# Side-chain substitutions in a minibinder for a bacterial nucleotidyl transferase domain

The starting design was a helical minibinder of 84 residues, modelled with its second and fourth helices against a bacterial polymerase nucleotidyl transferase domain-containing protein. All structures and binding outcomes here were predicted; none was measured.

Target sequence: MADVLTFPPVTDHLLVEVVRRILTIGSPFKIVLFGSHAKGTARPDSDLDLLIIEESDLPRYRRSGRYRRVLCGVFPAKDIIVWTPQEVEEWKAVPNAFISTVLAEGKLLYER

Starting binder sequence: SKKKKERYKKEFKSMSKKVKEVLENNEKLSASEYDKYLYAWDFAGNSIDEVIKELMKEAASYLLEYAKKTGKEKDIKEFEEFLQ

Computed backbone of the complex, before any changes:
Amino acid sequence: MADVLTFPPVTDHLLVEVVRRILTIGSPFKIVLFGSHAKGTARPDSDLDLLIIEESDLPRYRRSGRYRRVLCGVFPAKDIIVWTPQEVEEWKAVPNAFISTVLAEGKLLYER
Amino acid sequence: SKKKKERYKKEFKSMSKKVKEVLENNEKLSASEYDKYLYAWDFAGNSIDEVIKELMKEAASYLLEYAKKTGKEKDIKEFEEFLQ
Repeated sequence: MADVLTFPPVTDHLLVEVVRRILTIGSPFKIVLFGSHAKGTARPDSDLDLLIIEESDLPRYRRSGRYRRVLCGVFPAKDIIVWTPQEVEEWKAVPNAFISTVLAEGKLLYER
Repeated sequence: SKKKKERYKKEFKSMSKKVKEVLENNEKLSASEYDKYLYAWDFAGNSIDEVIKELMKEAASYLLEYAKKTGKEKDIKEFEEFLQ
């Protein structure tokens, strides 16, 4: 038997723990899994791509840091984007935009 | 990972080249092109890789000029803050 794995698989139990940790520090309206894990095409080392929708007064590029910290130690690596509902509404109708793709192809992990 | 870092470097270099071209030719990016650049910029976040940081600063300088010319007030504020 060939052992190639250095990464545990992403499971429903892992995703529940991810959601639980996020909810300990934030008040999101939704958490959406997207990218390769949502599409079922992930490699063992593929990042866990998460969109968190919540109110925020921070510039977009500073919103994800606290979530990266609270998920420290959870594998695989995370790519986290945090948008406000207003930003989602602004862009969701634009063809081929990032947000419209995430909403069409993503898996809802949590909704308030 | 090494593969993700190389993707970011290529992406930011391409972004800077394209936005600079658009500015020089007095053209516009499509909404979906601009959105893709904002996504890439947001997703890279606070990279600790110094080469990626410098490439992000370069892209932000062109995106800031573009945002000013096209009246994207929220984006102006964010790019100015990043470049401080």

Helix 2 lay across a largely hydrophobic target surface that included Ile81, Trp91 and Phe98. Helix 4 met target residues Pro59 to Arg62, at the start of an arginine-rich helix, while helix 1 contributed salt bridges from Lys4 to target Asp47 and Asp79. Each trial was compared with the parent sequence, the best design so far, and only improvements were carried forward.

## Acidic contacts and the neighbouring strand

Trial 1 put aspartate in place of binder Glu78, which touched target Pro59 and bonded to both the backbone and side chain of Arg60. The variant came out behind in the prediction and could not be placed reliably. The shorter side chain may have fallen short of the backbone.

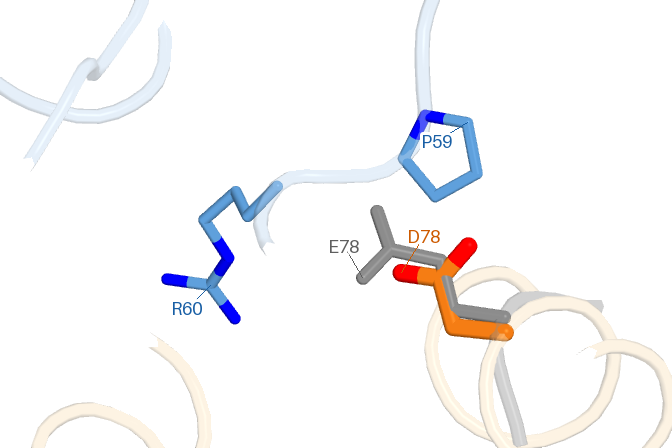
Aspartate (new, orange) in place of Glu78 (old, gray), with target Pro59 and Arg60 (blue). Each close-up shows one of several predicted models, with close polar atoms joined by dashes; a bond that most other predictions lack is treated as absent in the text.

Trial 2 tested aspartate in place of binder Glu81, a salt-bridge partner of target Arg62. This was predicted to improve binding greatly and was kept. The binder shifted, and Asp81 retained the bridge while contacting target Pro59 and hydrogen-bonding to Tyr61. A shorter link to the arginine probably let helix 4 settle closer.

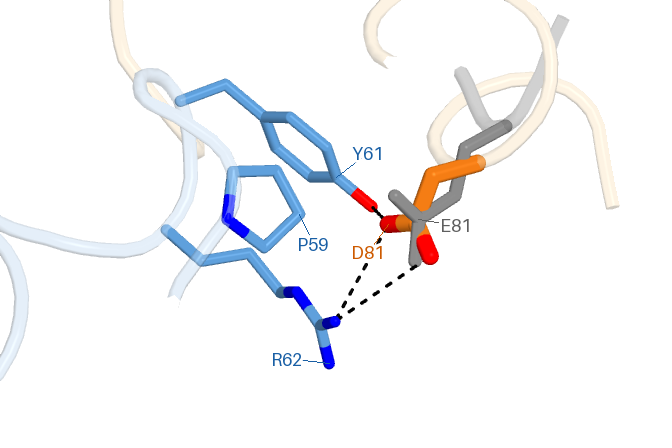
Aspartate in place of Glu81, with target Pro59, Tyr61 and Arg62.

In trial 3, glutamate stood in place of binder Asp42, which formed a salt bridge with target Arg60 and a hydrogen bond with Trp83. The prediction put it far behind. No dependable arrangement emerged, suggesting that this parent sequence could not accommodate the extra length.

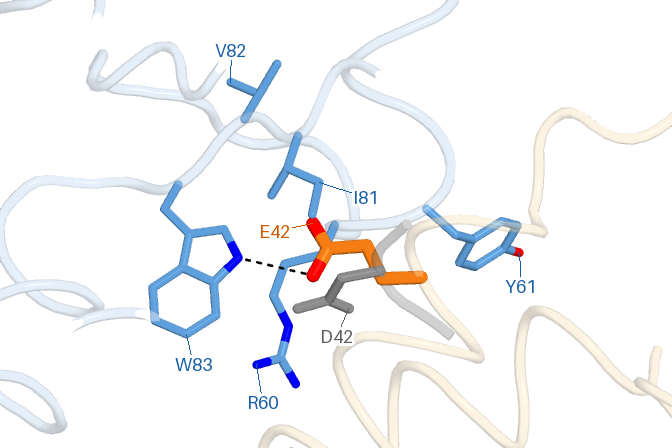
Glutamate in place of Asp42, with target Arg60, Tyr61, Ile81, Val82 and Trp83.

Trial 4 introduced leucine in place of binder Phe43, which rested against target Phe34, Asp79 and Phe98. It came out ahead in the prediction and joined the parent sequence. Leu43 contacted target Asp79 and Ile81, and its backbone hydrogen-bonded to Arg68. Binder Asp35 also regained a bond to the target Phe98 backbone, lost in trial 2. The smaller side chain may have seated helix 2 better.

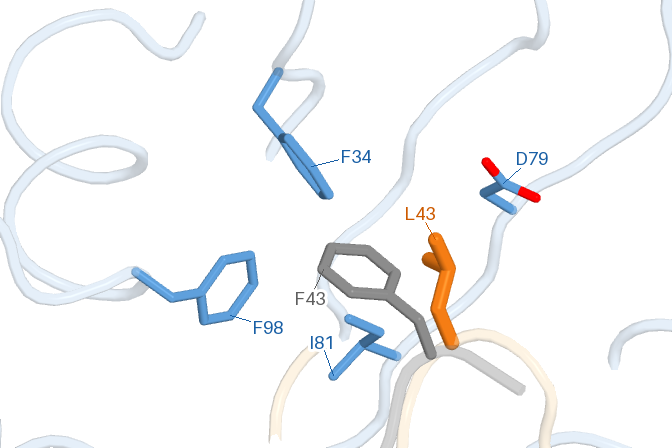
Leucine in place of Phe43, with target Phe34, Asp79, Ile81 and Phe98.

Trial 5 put arginine in place of binder Glu78, now hydrogen-bonded to the backbone of target Arg60 and Tyr61. Predicted binding was severely impaired, and the binder's position became uncertain. Exposed amides at the start of a helix suit a carboxylate, whereas arginine probably forfeited those bonds and met like charges.

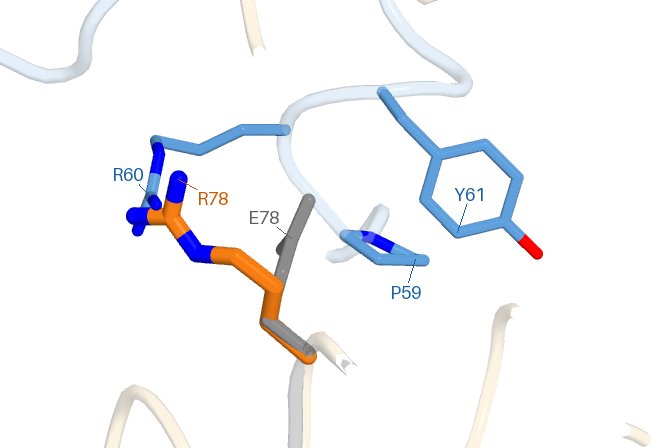
Arginine in place of Glu78, overlaid on the earlier design's pose, with target Pro59, Arg60 and Tyr61.

For trial 6, tyrosine went in place of binder Asp42, then contacting target Arg60, Ile81 and Trp83. The variant fell far behind in the prediction. Tyr42 hydrogen-bonded to target Arg60 and touched Tyr61, but the neutral ring apparently could not compensate for the lost salt bridge and Trp83 bond.

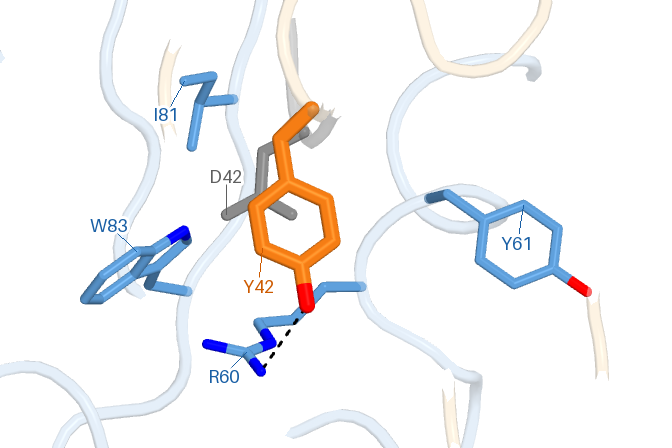
Tyrosine in place of Asp42, with target Arg60, Tyr61, Ile81 and Trp83.

Trial 7 tried proline in place of binder Glu78, the partner of the target's Arg60 and Tyr61 backbone. It was predicted to impair binding greatly. Pro78 only grazed target Tyr61; its side chain cannot accept hydrogen bonds, and it may also have distorted helix 4.

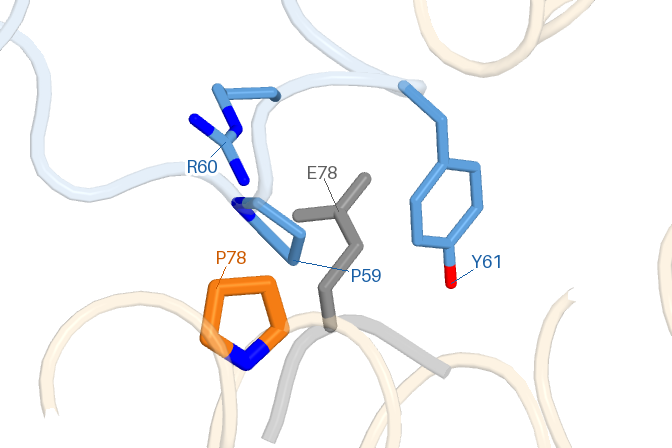
Proline in place of Glu78, with target Pro59, Arg60 and Tyr61.

## Along the target's arginine-rich helix

Trial 8 combined glycine in place of binder Arg7 with glutamate in place of Gly45. Arg7 had formed salt bridges with target Asp47 and Asp79, while Gly45 brushed target Tyr61. The pair came out far behind in the prediction, without a trustworthy placement. Lost charge pairing, a loosened helix or crowding could each have contributed.

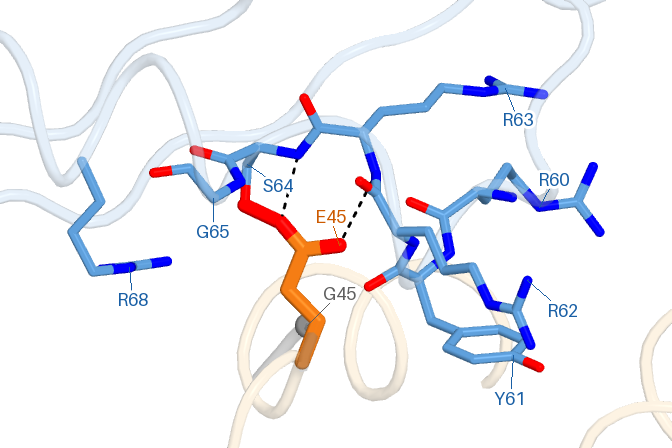
Glutamate in place of Gly45, with target Arg60 through Gly65 and Arg68.

Trial 9 again put glutamate in place of binder Asp42, which touched target Arg60, Ile81 and Trp83. This time it was predicted to improve binding and was retained. Glu42 kept the Arg60 salt bridge and hydrogen-bonded to the backbone of target Val82. Only Leu43 distinguished this parent sequence from that of trial 3, so the smaller neighbour probably made the longer reach usable.

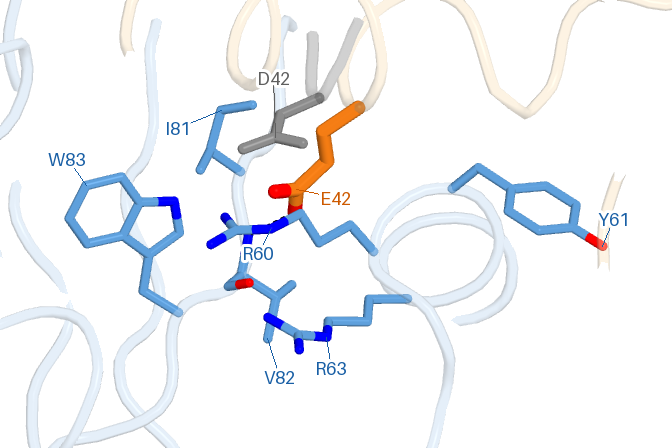
Glutamate in place of Asp42, with target Arg60, Tyr61, Arg63, Ile81, Val82 and Trp83.

Trial 10 tested glutamate in place of binder Asn46, a loop residue that hydrogen-bonded to target Ser64 and leaned on Arg68. Predicted binding suffered greatly. Glu46 instead met target Tyr61 and formed a salt bridge with Arg62, while binder Glu42 lost target Ile81 and Val82. The new attraction may have drawn helix 2 off the strand.

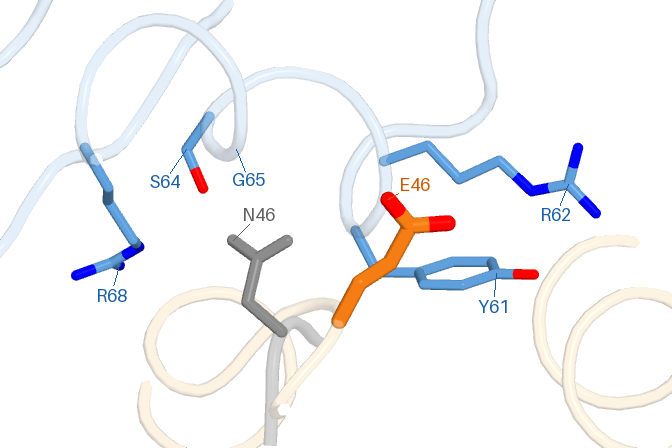
Glutamate in place of Asn46, with target Tyr61, Arg62, Ser64, Gly65 and Arg68.

In trial 11, leucine stood in place of binder Trp41, which lay against target Tyr61. The variant finished far behind in the prediction, with no reliable docking. Leucine presumably lacked the broad aromatic surface that suited the tyrosine ring.

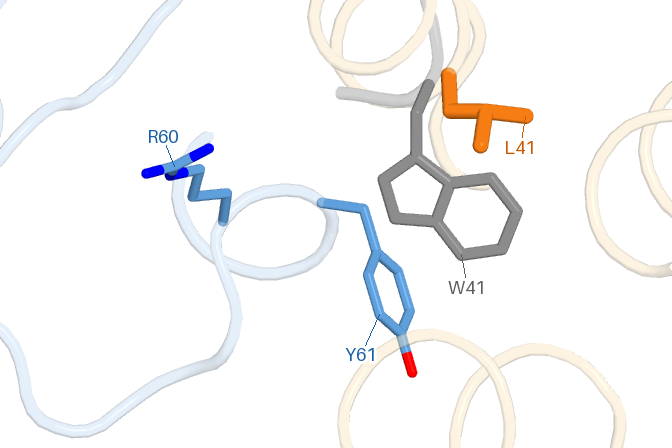
Leucine in place of Trp41, with target Arg60 and Tyr61.

Trial 12 put glycine in place of binder Glu78, still bonded to the backbone of target Arg60 and Tyr61. A large loss of binding was predicted, and the placement was unresolved. Glycine removed the carboxylate and may also have destabilized helix 4.

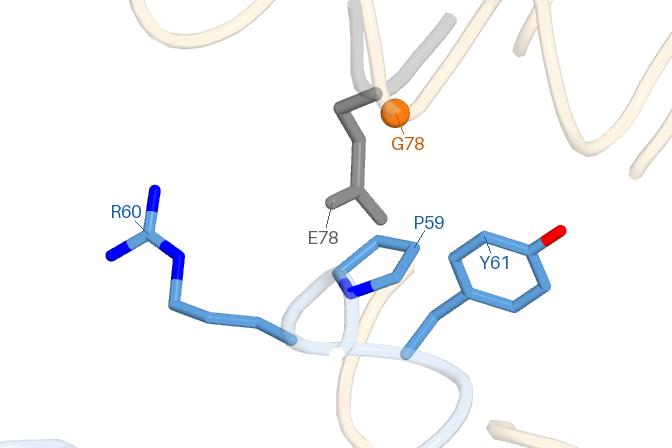
Glycine in place of Glu78, with target Pro59, Arg60 and Tyr61.

## The hydrophobic patch and the surface around target Tyr61

Trial 13 paired glutamine in place of binder Tyr8 with isoleucine in place of Tyr39. Tyr8 had scarcely reached target Asp79, whereas Tyr39 contacted target Ile81 and Phe98. The pair came out ahead in the prediction, and both were kept. Gln8 made no persistent contact, while Ile39 added target Trp83 to the existing partners. A compact hydrophobic side chain plausibly fitted better, although neither substitution was tested alone.

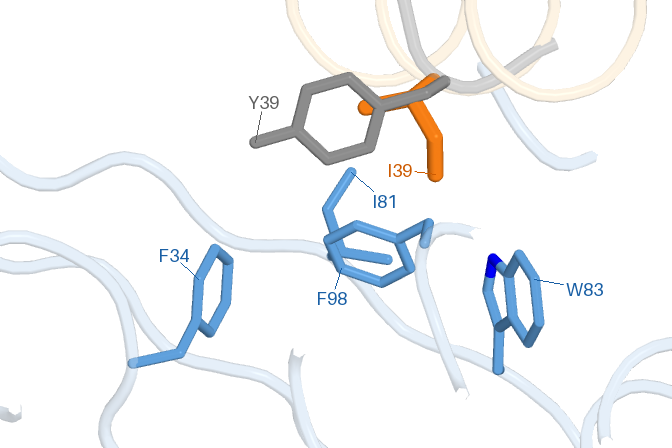
Isoleucine in place of Tyr39, with target Phe34, Ile81, Trp83 and Phe98.

Trial 14 put phenylalanine in place of binder Ile39, nestled among target Ile81, Trp83 and Phe98, and glycine in place of binder Glu78, which held the target backbone at Arg60 and Tyr61. The prediction left this variant far behind, with no convincing placement. Gly78 alone had been very unfavorable, so the effect of phenylalanine remained unknown.

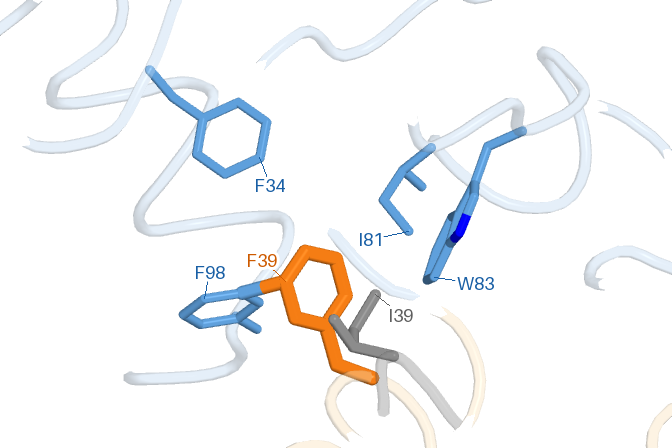
Phenylalanine in place of Ile39, with target Phe34, Ile81, Trp83 and Phe98.

Trial 15 returned to aspartate in place of binder Glu78, which touched target Pro59 and bonded to the Arg60 and Tyr61 backbone. It was predicted to impair binding severely. Asp78 kept only the Pro59 contact. With charge unchanged, the missing hydrogen bonds pointed to insufficient reach.

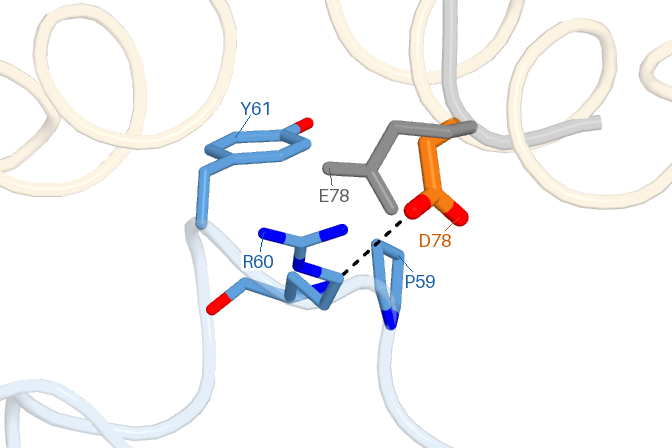
Aspartate in place of Glu78, with target Pro59, Arg60 and Tyr61.

Trial 16 combined methionine in place of binder Trp41, which pressed against target Tyr61, with phenylalanine in place of binder Gly45, which skimmed it. Together they came out far behind in the prediction. Phe45 contacted that tyrosine, but Met41 found no steady partner, and binder Glu78 lost target Arg60. Either the missing tryptophan or the added bulk could have been responsible.

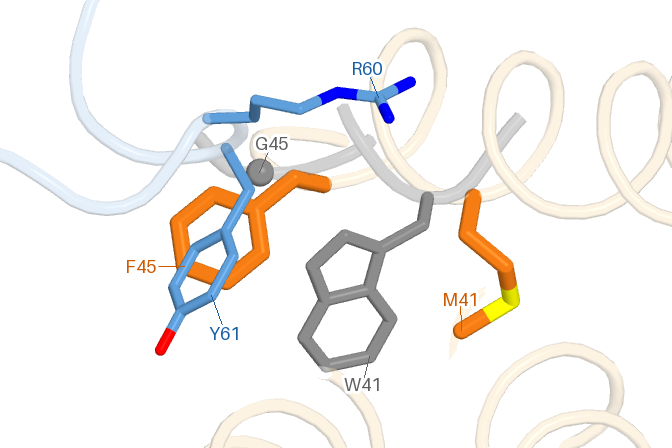
Phenylalanine in place of Gly45 and methionine in place of Trp41, with target Arg60 and Tyr61.

## The whole interface

The best design came from trial 13 and carried Gln8, Ile39, Glu42, Leu43 and Asp81. It came out far ahead of the starting design in the prediction, with a confidently modelled interface.

Final binder sequence: SKKKKERQKKEFKSMSKKVKEVLENNEKLSASEYDKYLIAWELAGNSIDEVIKELMKEAASYLLEYAKKTGKEKDIKEFEDFLQ

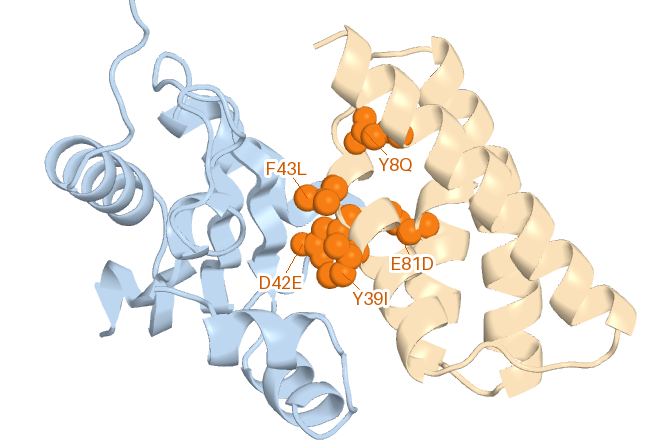
The final complex, with the target pale blue, the binder pale orange and side chains that differ from the start as orange spheres.

The predictions favored acidic side chains of particular lengths: glutamate at binder position 78 for the backbone of target Arg60 and Tyr61, aspartate at 81 beside target Tyr61, and glutamate at 42 between target Arg60 and Val82, provided leucine occupied 43. They also favored tryptophan at binder position 41 against target Tyr61 and asparagine at 46 beside target Ser64 and Arg68. In the best model, the binder's aliphatic Ile39 and Leu43 covered the patch around target Ile81, while Lys4, Tyr34, Asp35 and Phe82 supplied contacts that no trial varied.

The predictions disfavored every replacement tried for binder Glu78, as well as tyrosine at 42, leucine at 41 and glutamate at 46. Larger residues at 45 also fared poorly, though they were tested only alongside other substitutions. Near this arginine-rich surface, predicted binding appeared to depend on where a carboxylate could reach as well as on its charge.